# Varying a minibinder against TsaE

A phenylalanine stands on a loop of the bacterial tRNA threonylcarbamoyladenosine biosynthesis protein TsaE, just ahead of an exposed strand. A 70-residue minibinder is modelled pairing its own first strand with that one, while its helix lies against the loop.

Target sequence: MPSFISQSSRETTKLGESLAHDFVGGEVLALIGDLGAGKTCLSQGIAKGLGIKKIISSPTFVVMKVYNLKDKPGIKKFCHIDAYRLNSAEDLVAIGALDYLNRADTVTVVEWAEKIKDIWPKDTILIDIKHQTENSRKINIKKGKIKKG

Starting binder: SEAEAIRREARRQAEAIEAEVQEIVDRELPPDLEMEIVVPLRVGDVSLVNRIELTGGRLRSTVSLRRNPQ

Structure prediction before any mutation:
């Protein structure tokens, strides 16, 4: 599984954008890492690669944002979930998140995914972001089965 | 009743979130932004789900109740 050293938030954002260029729809990305590790920067990069200029800032009690995409073939929605305030898979079910986790026309990114167990699809892309220095991060990417277009 | 009070509080929170979302949209000026924002609220045995839809620069909010199992 690849790993990447990011020297800045800009590099982390560029990694997310590069990952998104290979998406075909149905990807679920589970972002794991401490506060300030760069999960949001990576999420913004992914959104940018899908044609979304910026993920909207929101109060912490907002859990799920679903963007409609117009210009990405095969991908109609980008679903961004922040699980920081959630405690269980039941919480995700209650907000309707399961529908997005199983849709072939949707890319879903979940920040703080370690808060929730036993709900992720088998092909979920796990992205572990760790501080390496004050300004650098080690980003480890694990996938289930690799699917080729 | 208690259910009415919970519903009123959920609407107040939904209105505050709508205002914040509208401010962000106005500041960033996205011409074609279409999205949905989902805000859960749990009060005792009751879960409230507030869905805020942005289409064509217009916000629309829907609140639903669900009971949590014990």
């Amino acid at each position: 599984m690849p790993s990447f050293i990011s020297q800045s938030s800009r590099e982390t954002t560029k990694l997310g954008e590069s990952l998104a260029h290979d998406f075909v729809g149905g990807e679920v990305l589970a972002l794991i890492g401490d506060l300030g590790a760069g999960k949001t920067c990576l999420s913004q990069g992914i959104a940018k690669g899908l044609g979304i200029k910026k993920i909207i800032s929101s109060p912490t009690f907002v859990v799920m944002k679903v963007y409609n995409l117009k210009d990405k073939p095969g991908i109609k929605k980008f679903c961004h979930i922040d699980a920081y305030r959630l405690n269980s898979a039941e919480d995700l079910v209650a907000i309707g998140a399961l529908d997005y986790l199983n849709r072939a026309d949707t890319v879903t990114v979940v920040e703080w995914a370690e808060k929730i167990k036993d709900i992720w699809p088998k092909d979920t892309i796990l992205i572990d972001i760790k501080h390496q220095t004050e300004n650098s991060r080690k980003i480890n990417i694990k996938k289930g089965k690799i699917k080729k277009g | 009743s208690e259910a009415e009070a919970i519903r009123r509080e959920a609407r107040r929170q939904a209105e505050a979130i709508e205002a914040e979302v509208q401010e962000i949209v106005d500041r960033e000026l996205p011409p074609d932004l279409e999205m949905e924002i989902v805000v859960p609220l749990r009060v005792g045995d009751v879960s409230l789900v507030n869905r805020i839809e942005l289409t064509g620069g217009r916000l629309r909010s829907t609140v639903s109740l669900r009971r949590n199992p014990q």

All structures here are computed, as is every verdict on whether binding strengthens, weakens or holds steady; nothing is measured. Each round makes one mutation in the binder and compares the result with the parent sequence, meaning the best design so far.

Round 1. As I read the prediction, E28N is a non-event for binding. Glu28, on the binder's helix, rests against target Lys54 and forms a salt bridge with it. The shorter, neutral asparagine keeps no steady contact, which suggests that this charge pair contributes little. The parent sequence keeps Glu28.

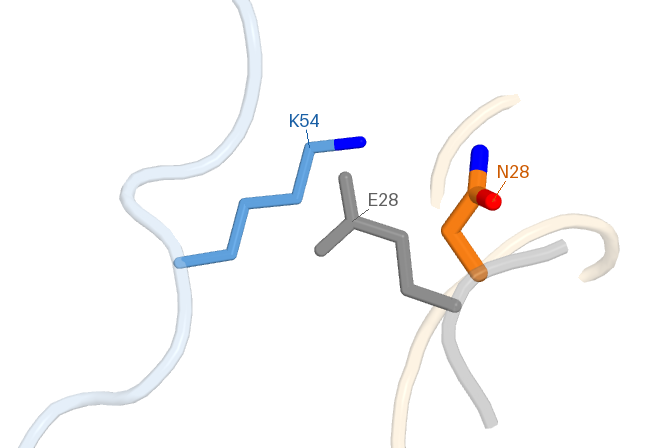
E28N beside target Lys54, with the old side chain gray, the new one orange and the target's residues blue. Each close-up shows one of several predicted models, with close polar atoms joined by dashes; the text counts only contacts that most of the models share.

Round 2. After I24V, the binder is predicted to hold the target about as tightly as the parent sequence does. Ile24 in the binder's helix touches target Ser57, whereas the smaller valine meets Ser58. Elsewhere, binder Asp32 gains a salt bridge to target Lys70. The contacts shift without evident benefit, and Ile24 stays.

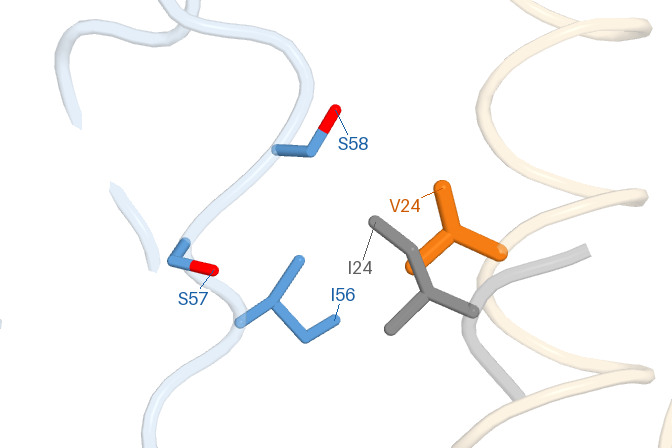
I24V with target Ile56, Ser57 and Ser58.

Round 3. Should E36P be adopted, the target is expected to be held more weakly. Glu36, in the binder's first strand, hydrogen-bonds backbone to backbone with target Val66. Proline lacks an amide hydrogen and fits poorly within a strand, so it probably disrupts this pairing, although the variant cannot be placed on the target reliably. Glu36 stays.

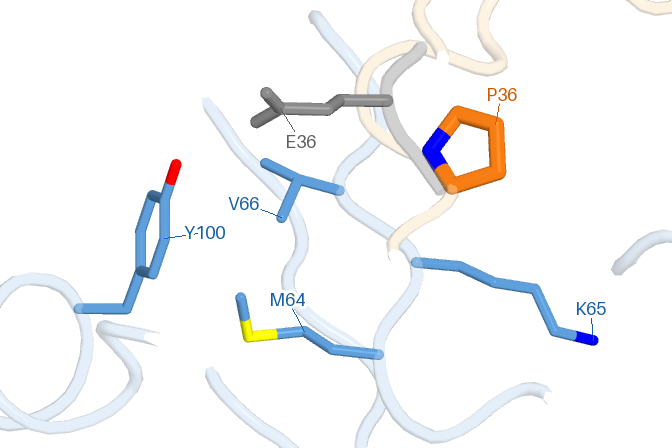
E36P laid onto the earlier design's pose, with target Met64, Lys65, Val66 and Tyr100.

Round 4. Under E20L, the computed affinity hardly moves. Glu20, on the binder's helix, lies against target Pro59, while leucine leans on Phe61 instead. Binder Ile37 picks up target Lys65, and binder Glu28 loses its salt bridge. A more hydrophobic side chain brings no net advantage, so it is not kept.

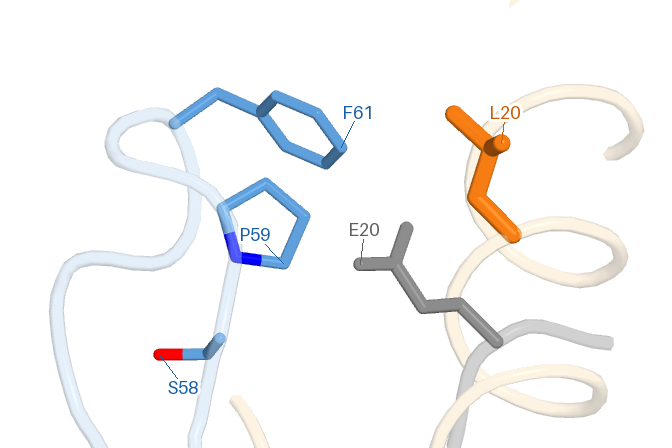
E20L with target Ser58, Pro59 and Phe61.

Round 5. Variant E20W matches the parent sequence in predicted affinity. The large indole extends the contact from target Pro59 to Ser58 and Val62, with the same side effects at binder Ile37 and Glu28 as leucine. Touching more of the target does not necessarily improve a design, and Glu20 remains.

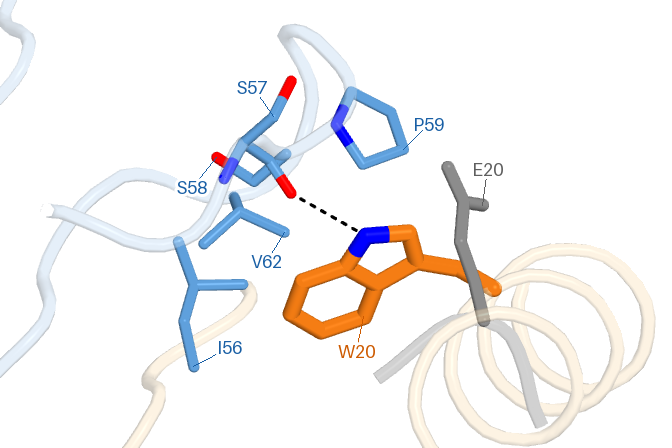
E20W with target Ile56, Ser57, Ser58, Pro59 and Val62.

Round 6. As I see it, E20M makes no real difference to modelled binding. The flexible methionine retains target Pro59 and adds Ser58, while binder Leu29 reaches target Lys54. This helix position seems indifferent to side-chain chemistry, and the parent sequence stands.

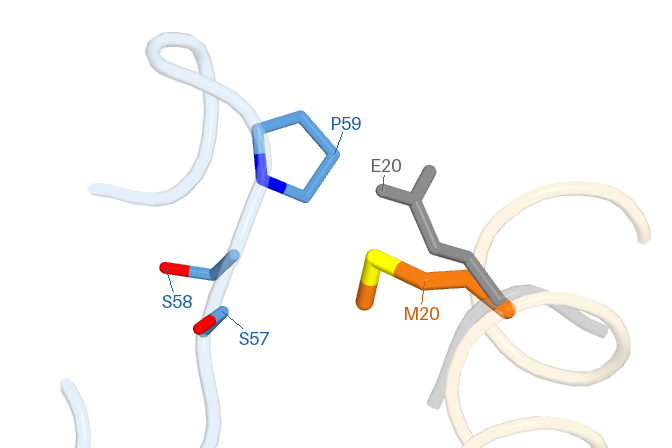
E20M with target Ser57, Ser58 and Pro59.

Round 7. After I37F, the binder is predicted to grip the target far more tightly than the parent sequence does. Ile37, in the binder's first strand, touches only target Val62, but phenylalanine spans Ile56, Val62 and Lys65. The ring plausibly fills a space between the two aliphatic residues and the lysine's hydrocarbon stem.

Elsewhere, binder Leu33 meets target Ile56, and binder Arg67 gains a backbone hydrogen bond to target Ala94 and contact with Gly96. Binder Pro40 lets go of target Ile95. I37F enters the parent sequence.

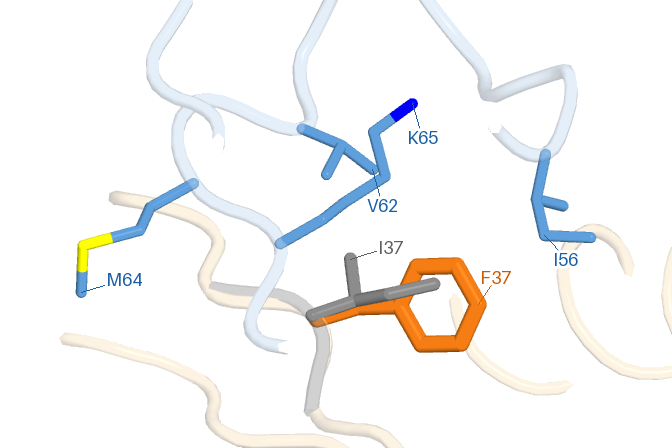
I37F with target Ile56, Val62, Met64 and Lys65.

Round 8. Should R67K be adopted, the target is expected to be held about equally tightly. Arg67, in a binder loop, bonds to the backbone of target Ala94, touches Ala94 and Gly96, and pairs with Asp99. Lysine keeps the charge but none of these contacts, while binder Leu33 gains target Tyr67. The arginine stays, though its contacts appear dispensable.

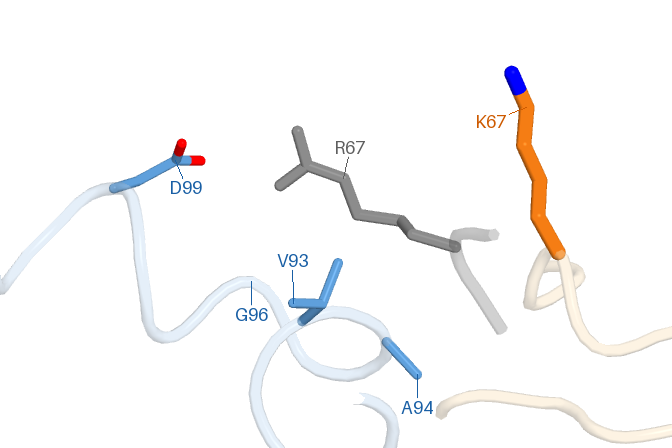
R67K with target Val93, Ala94, Gly96 and Asp99.

Round 9. Under E34F, the predicted affinity moves downward. Glu34, in the loop before the binder's first strand, lies against target Asn68 and bonds to its backbone. Phenylalanine preserves both contacts and adds a hydrogen bond through its own backbone, but binder Leu33 loses target Ile56. The ring may unsettle the loop and its neighbour's packing. Glu34 is retained.

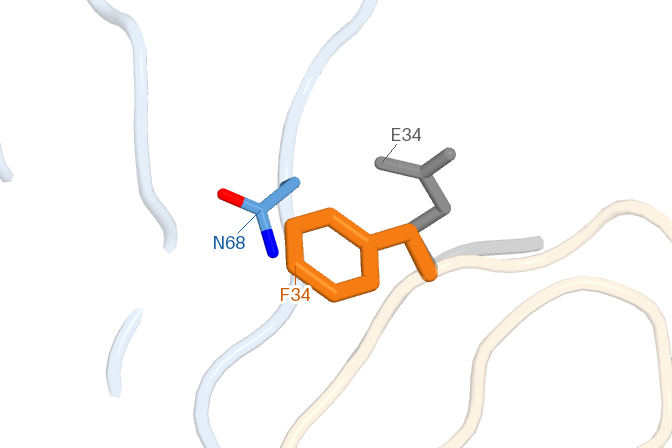
E34F with target Asn68.

Round 10. Variant V39I has lower computed affinity than the parent sequence. At this binder strand position, both residues sit against target Phe61 and Val62, so the extra carbon may crowd a snug fit. Binder Arg67 also loses target Ala94 and Gly96, but R67K sheds those contacts without penalty, leaving the cause uncertain. Val39 stays.

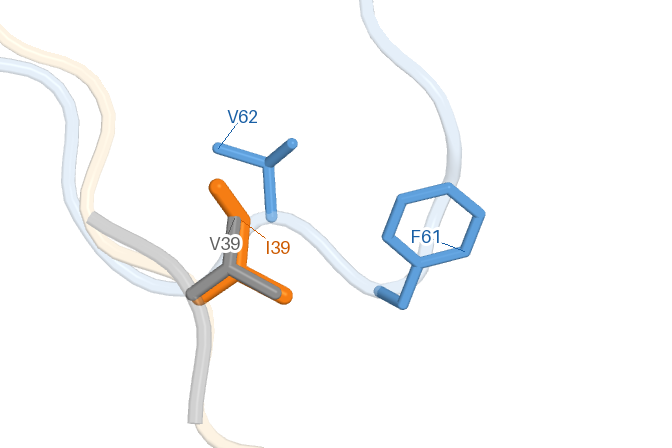
V39I with target Phe61 and Val62.

Round 11. To my eye, R67P is neutral for predicted binding. Proline gives up the binder arginine's hold on target Ala94, Gly96 and Asp99. The contrast with E36P suggests that this terminal loop tolerates a backbone constraint that the paired strand does not. The parent sequence is unchanged.

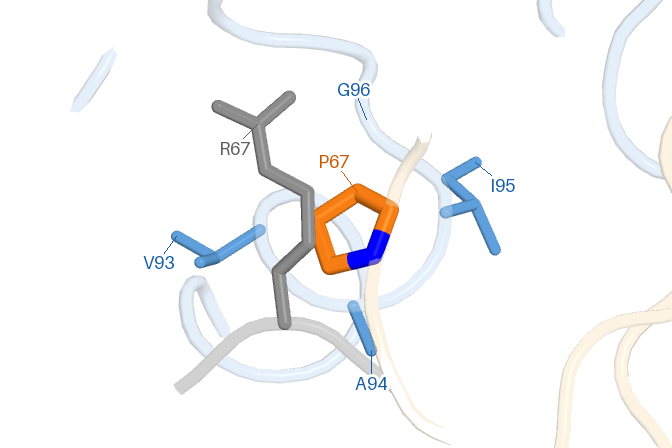
R67P, with the old binder laid onto the new pose, beside target Val93, Ala94, Ile95 and Gly96.

Round 12. After P40Q, the modelled binder holds on more loosely than the parent sequence does. Pro40, in the binder's first strand, touches target Val63. Glutamine keeps that contact, reaches Asp91 and Ile95, and hydrogen-bonds to Asp91 and, backbone to backbone, to Phe61.

Binder Leu41 and Arg42 gain target Phe61 and Asp91 respectively, while binder Glu20 loses Phe61 and binder Arg67 loses target Ala94. The contacts do not explain the decline; perhaps proline's rigidity helps shape the strand. Pro40 stays.

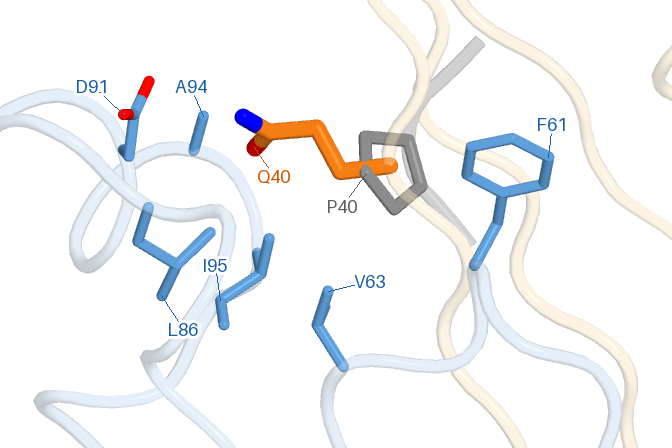
P40Q with target Phe61, Val63, Asp91 and Ile95.

Round 13. With V49M adopted, the target would be held about as tightly, according to the prediction. Valine and methionine both reach target Ile95 from the binder's second strand, so the added length finds no new partner. Binder Leu33 gains target Tyr67 as binder Leu29 loses target Ile56. Val49 is kept.

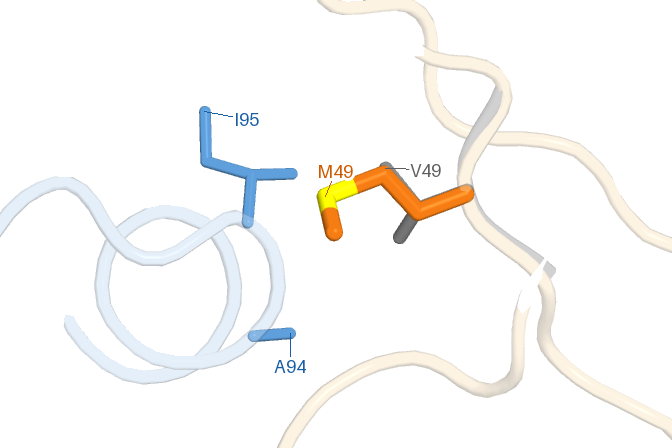
V49M with target Ala94 and Ile95.

Round 14. Under E20G, the computed affinity stays level. Binder Glu20 now touches target Pro59 and Phe61, and glycine holds neither. Since removing the side chain matters as little as replacing it, this position probably supplies little binding energy. Glu20 remains.

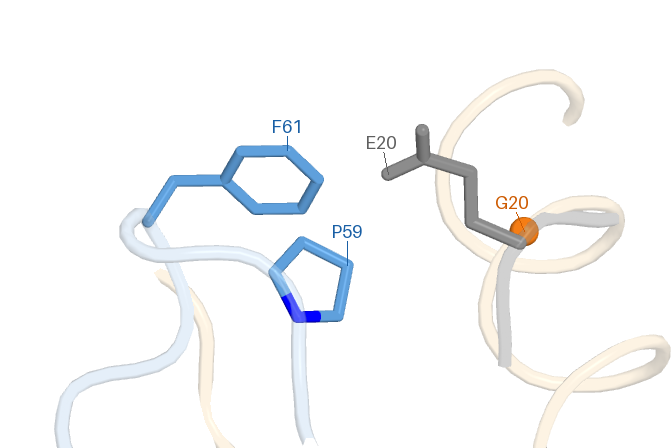
E20G with target Pro59 and Phe61.

Round 15. Variant R66G shows higher predicted affinity than the parent sequence. Arg66, in the binder's terminal loop, forms a salt bridge with target Asp91 and rests on Ala94, whereas glycine only grazes Ala94. Meanwhile, binder Leu33 gains target Tyr67 and binder Pro40 regains target Ile95. A smaller, more flexible residue may let these hydrophobic contacts settle. R66G is carried forward.

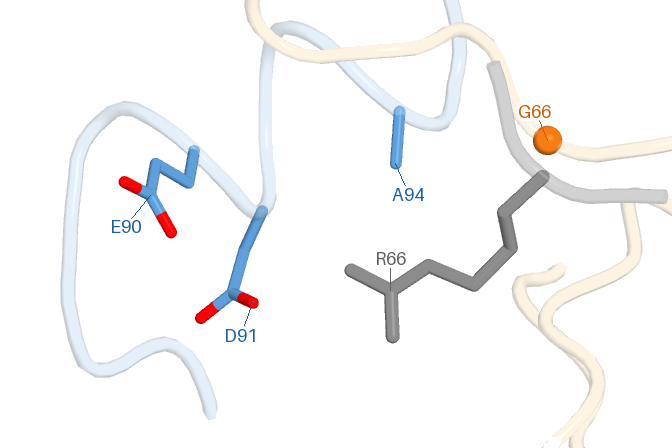
R66G with target Glu90, Asp91 and Ala94.

Round 16. The way I see it, L29A is a gain for predicted binding. Leu29, in the loop after the binder's helix, has no lasting target contact in this parent sequence, and alanine merely brushes target Ile56. So faint a contact does not account for the gain, though less bulk might ease the loop's fit. L29A joins the parent sequence.

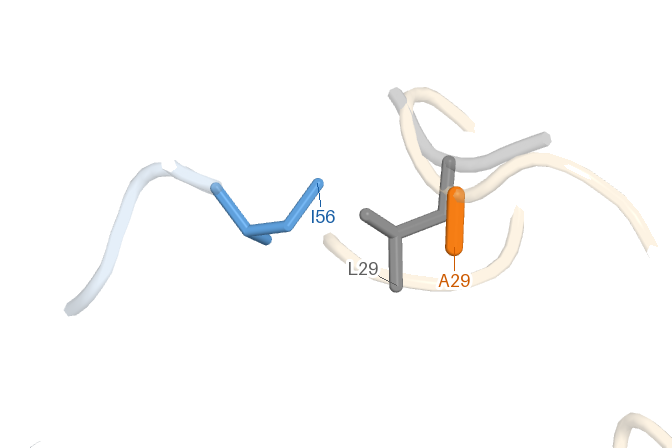
L29A with target Ile56.

Round 17. After R67M, the binder is expected to hold on about as firmly as the parent sequence does. Methionine preserves the binder loop's backbone bond and packing with target Ala94, but gives up Val93, Gly96 and the Asp99 salt bridge. Again the arginine's side chain seems optional, and the mutation is not kept.

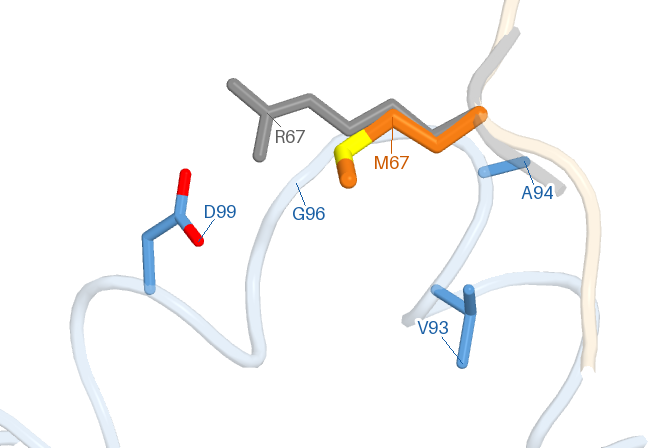
R67M with target Val93, Ala94, Gly96 and Asp99.

The best design overall carries L29A/I37F/R66G and is predicted to bind far better than the starting binder, with a confidently modelled interface.

Final binder: SEAEAIRREARRQAEAIEAEVQEIVDREAPPDLEMEFVVPLRVGDVSLVNRIELTGGRLRSTVSLGRNPQ

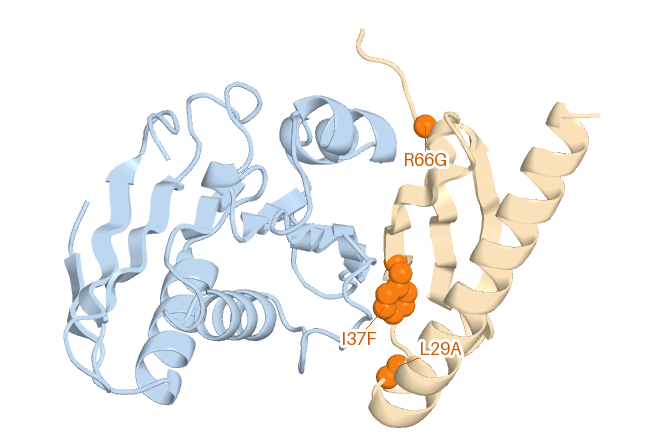
The whole final complex, with the target pale blue, the binder pale orange and the L29A/I37F/R66G changes as orange spheres.

Against TsaE, the predictions favor a binder whose backbone at positions 34, 36 and 38 pairs with target Asn68, Val66, Met64 and Val63. The clearest side-chain preference is for phenylalanine at binder position 37, facing target Ile56, Val62 and Lys65. Nearby in the binder, they favor a compact valine at 39 against target Phe61, proline at 40, and glutamate over phenylalanine at 34. Small residues suit the binder's loops, with alanine at 29 and glycine at 66.

Binder positions 20, 24, 28, 49 and 67 tolerate the replacements tried, and none of the salt bridges removed appears essential. The predictions argue against proline at 36, the aromatic ring at 34, extra bulk at 39 and glutamine at 40, even where such a mutation adds contacts.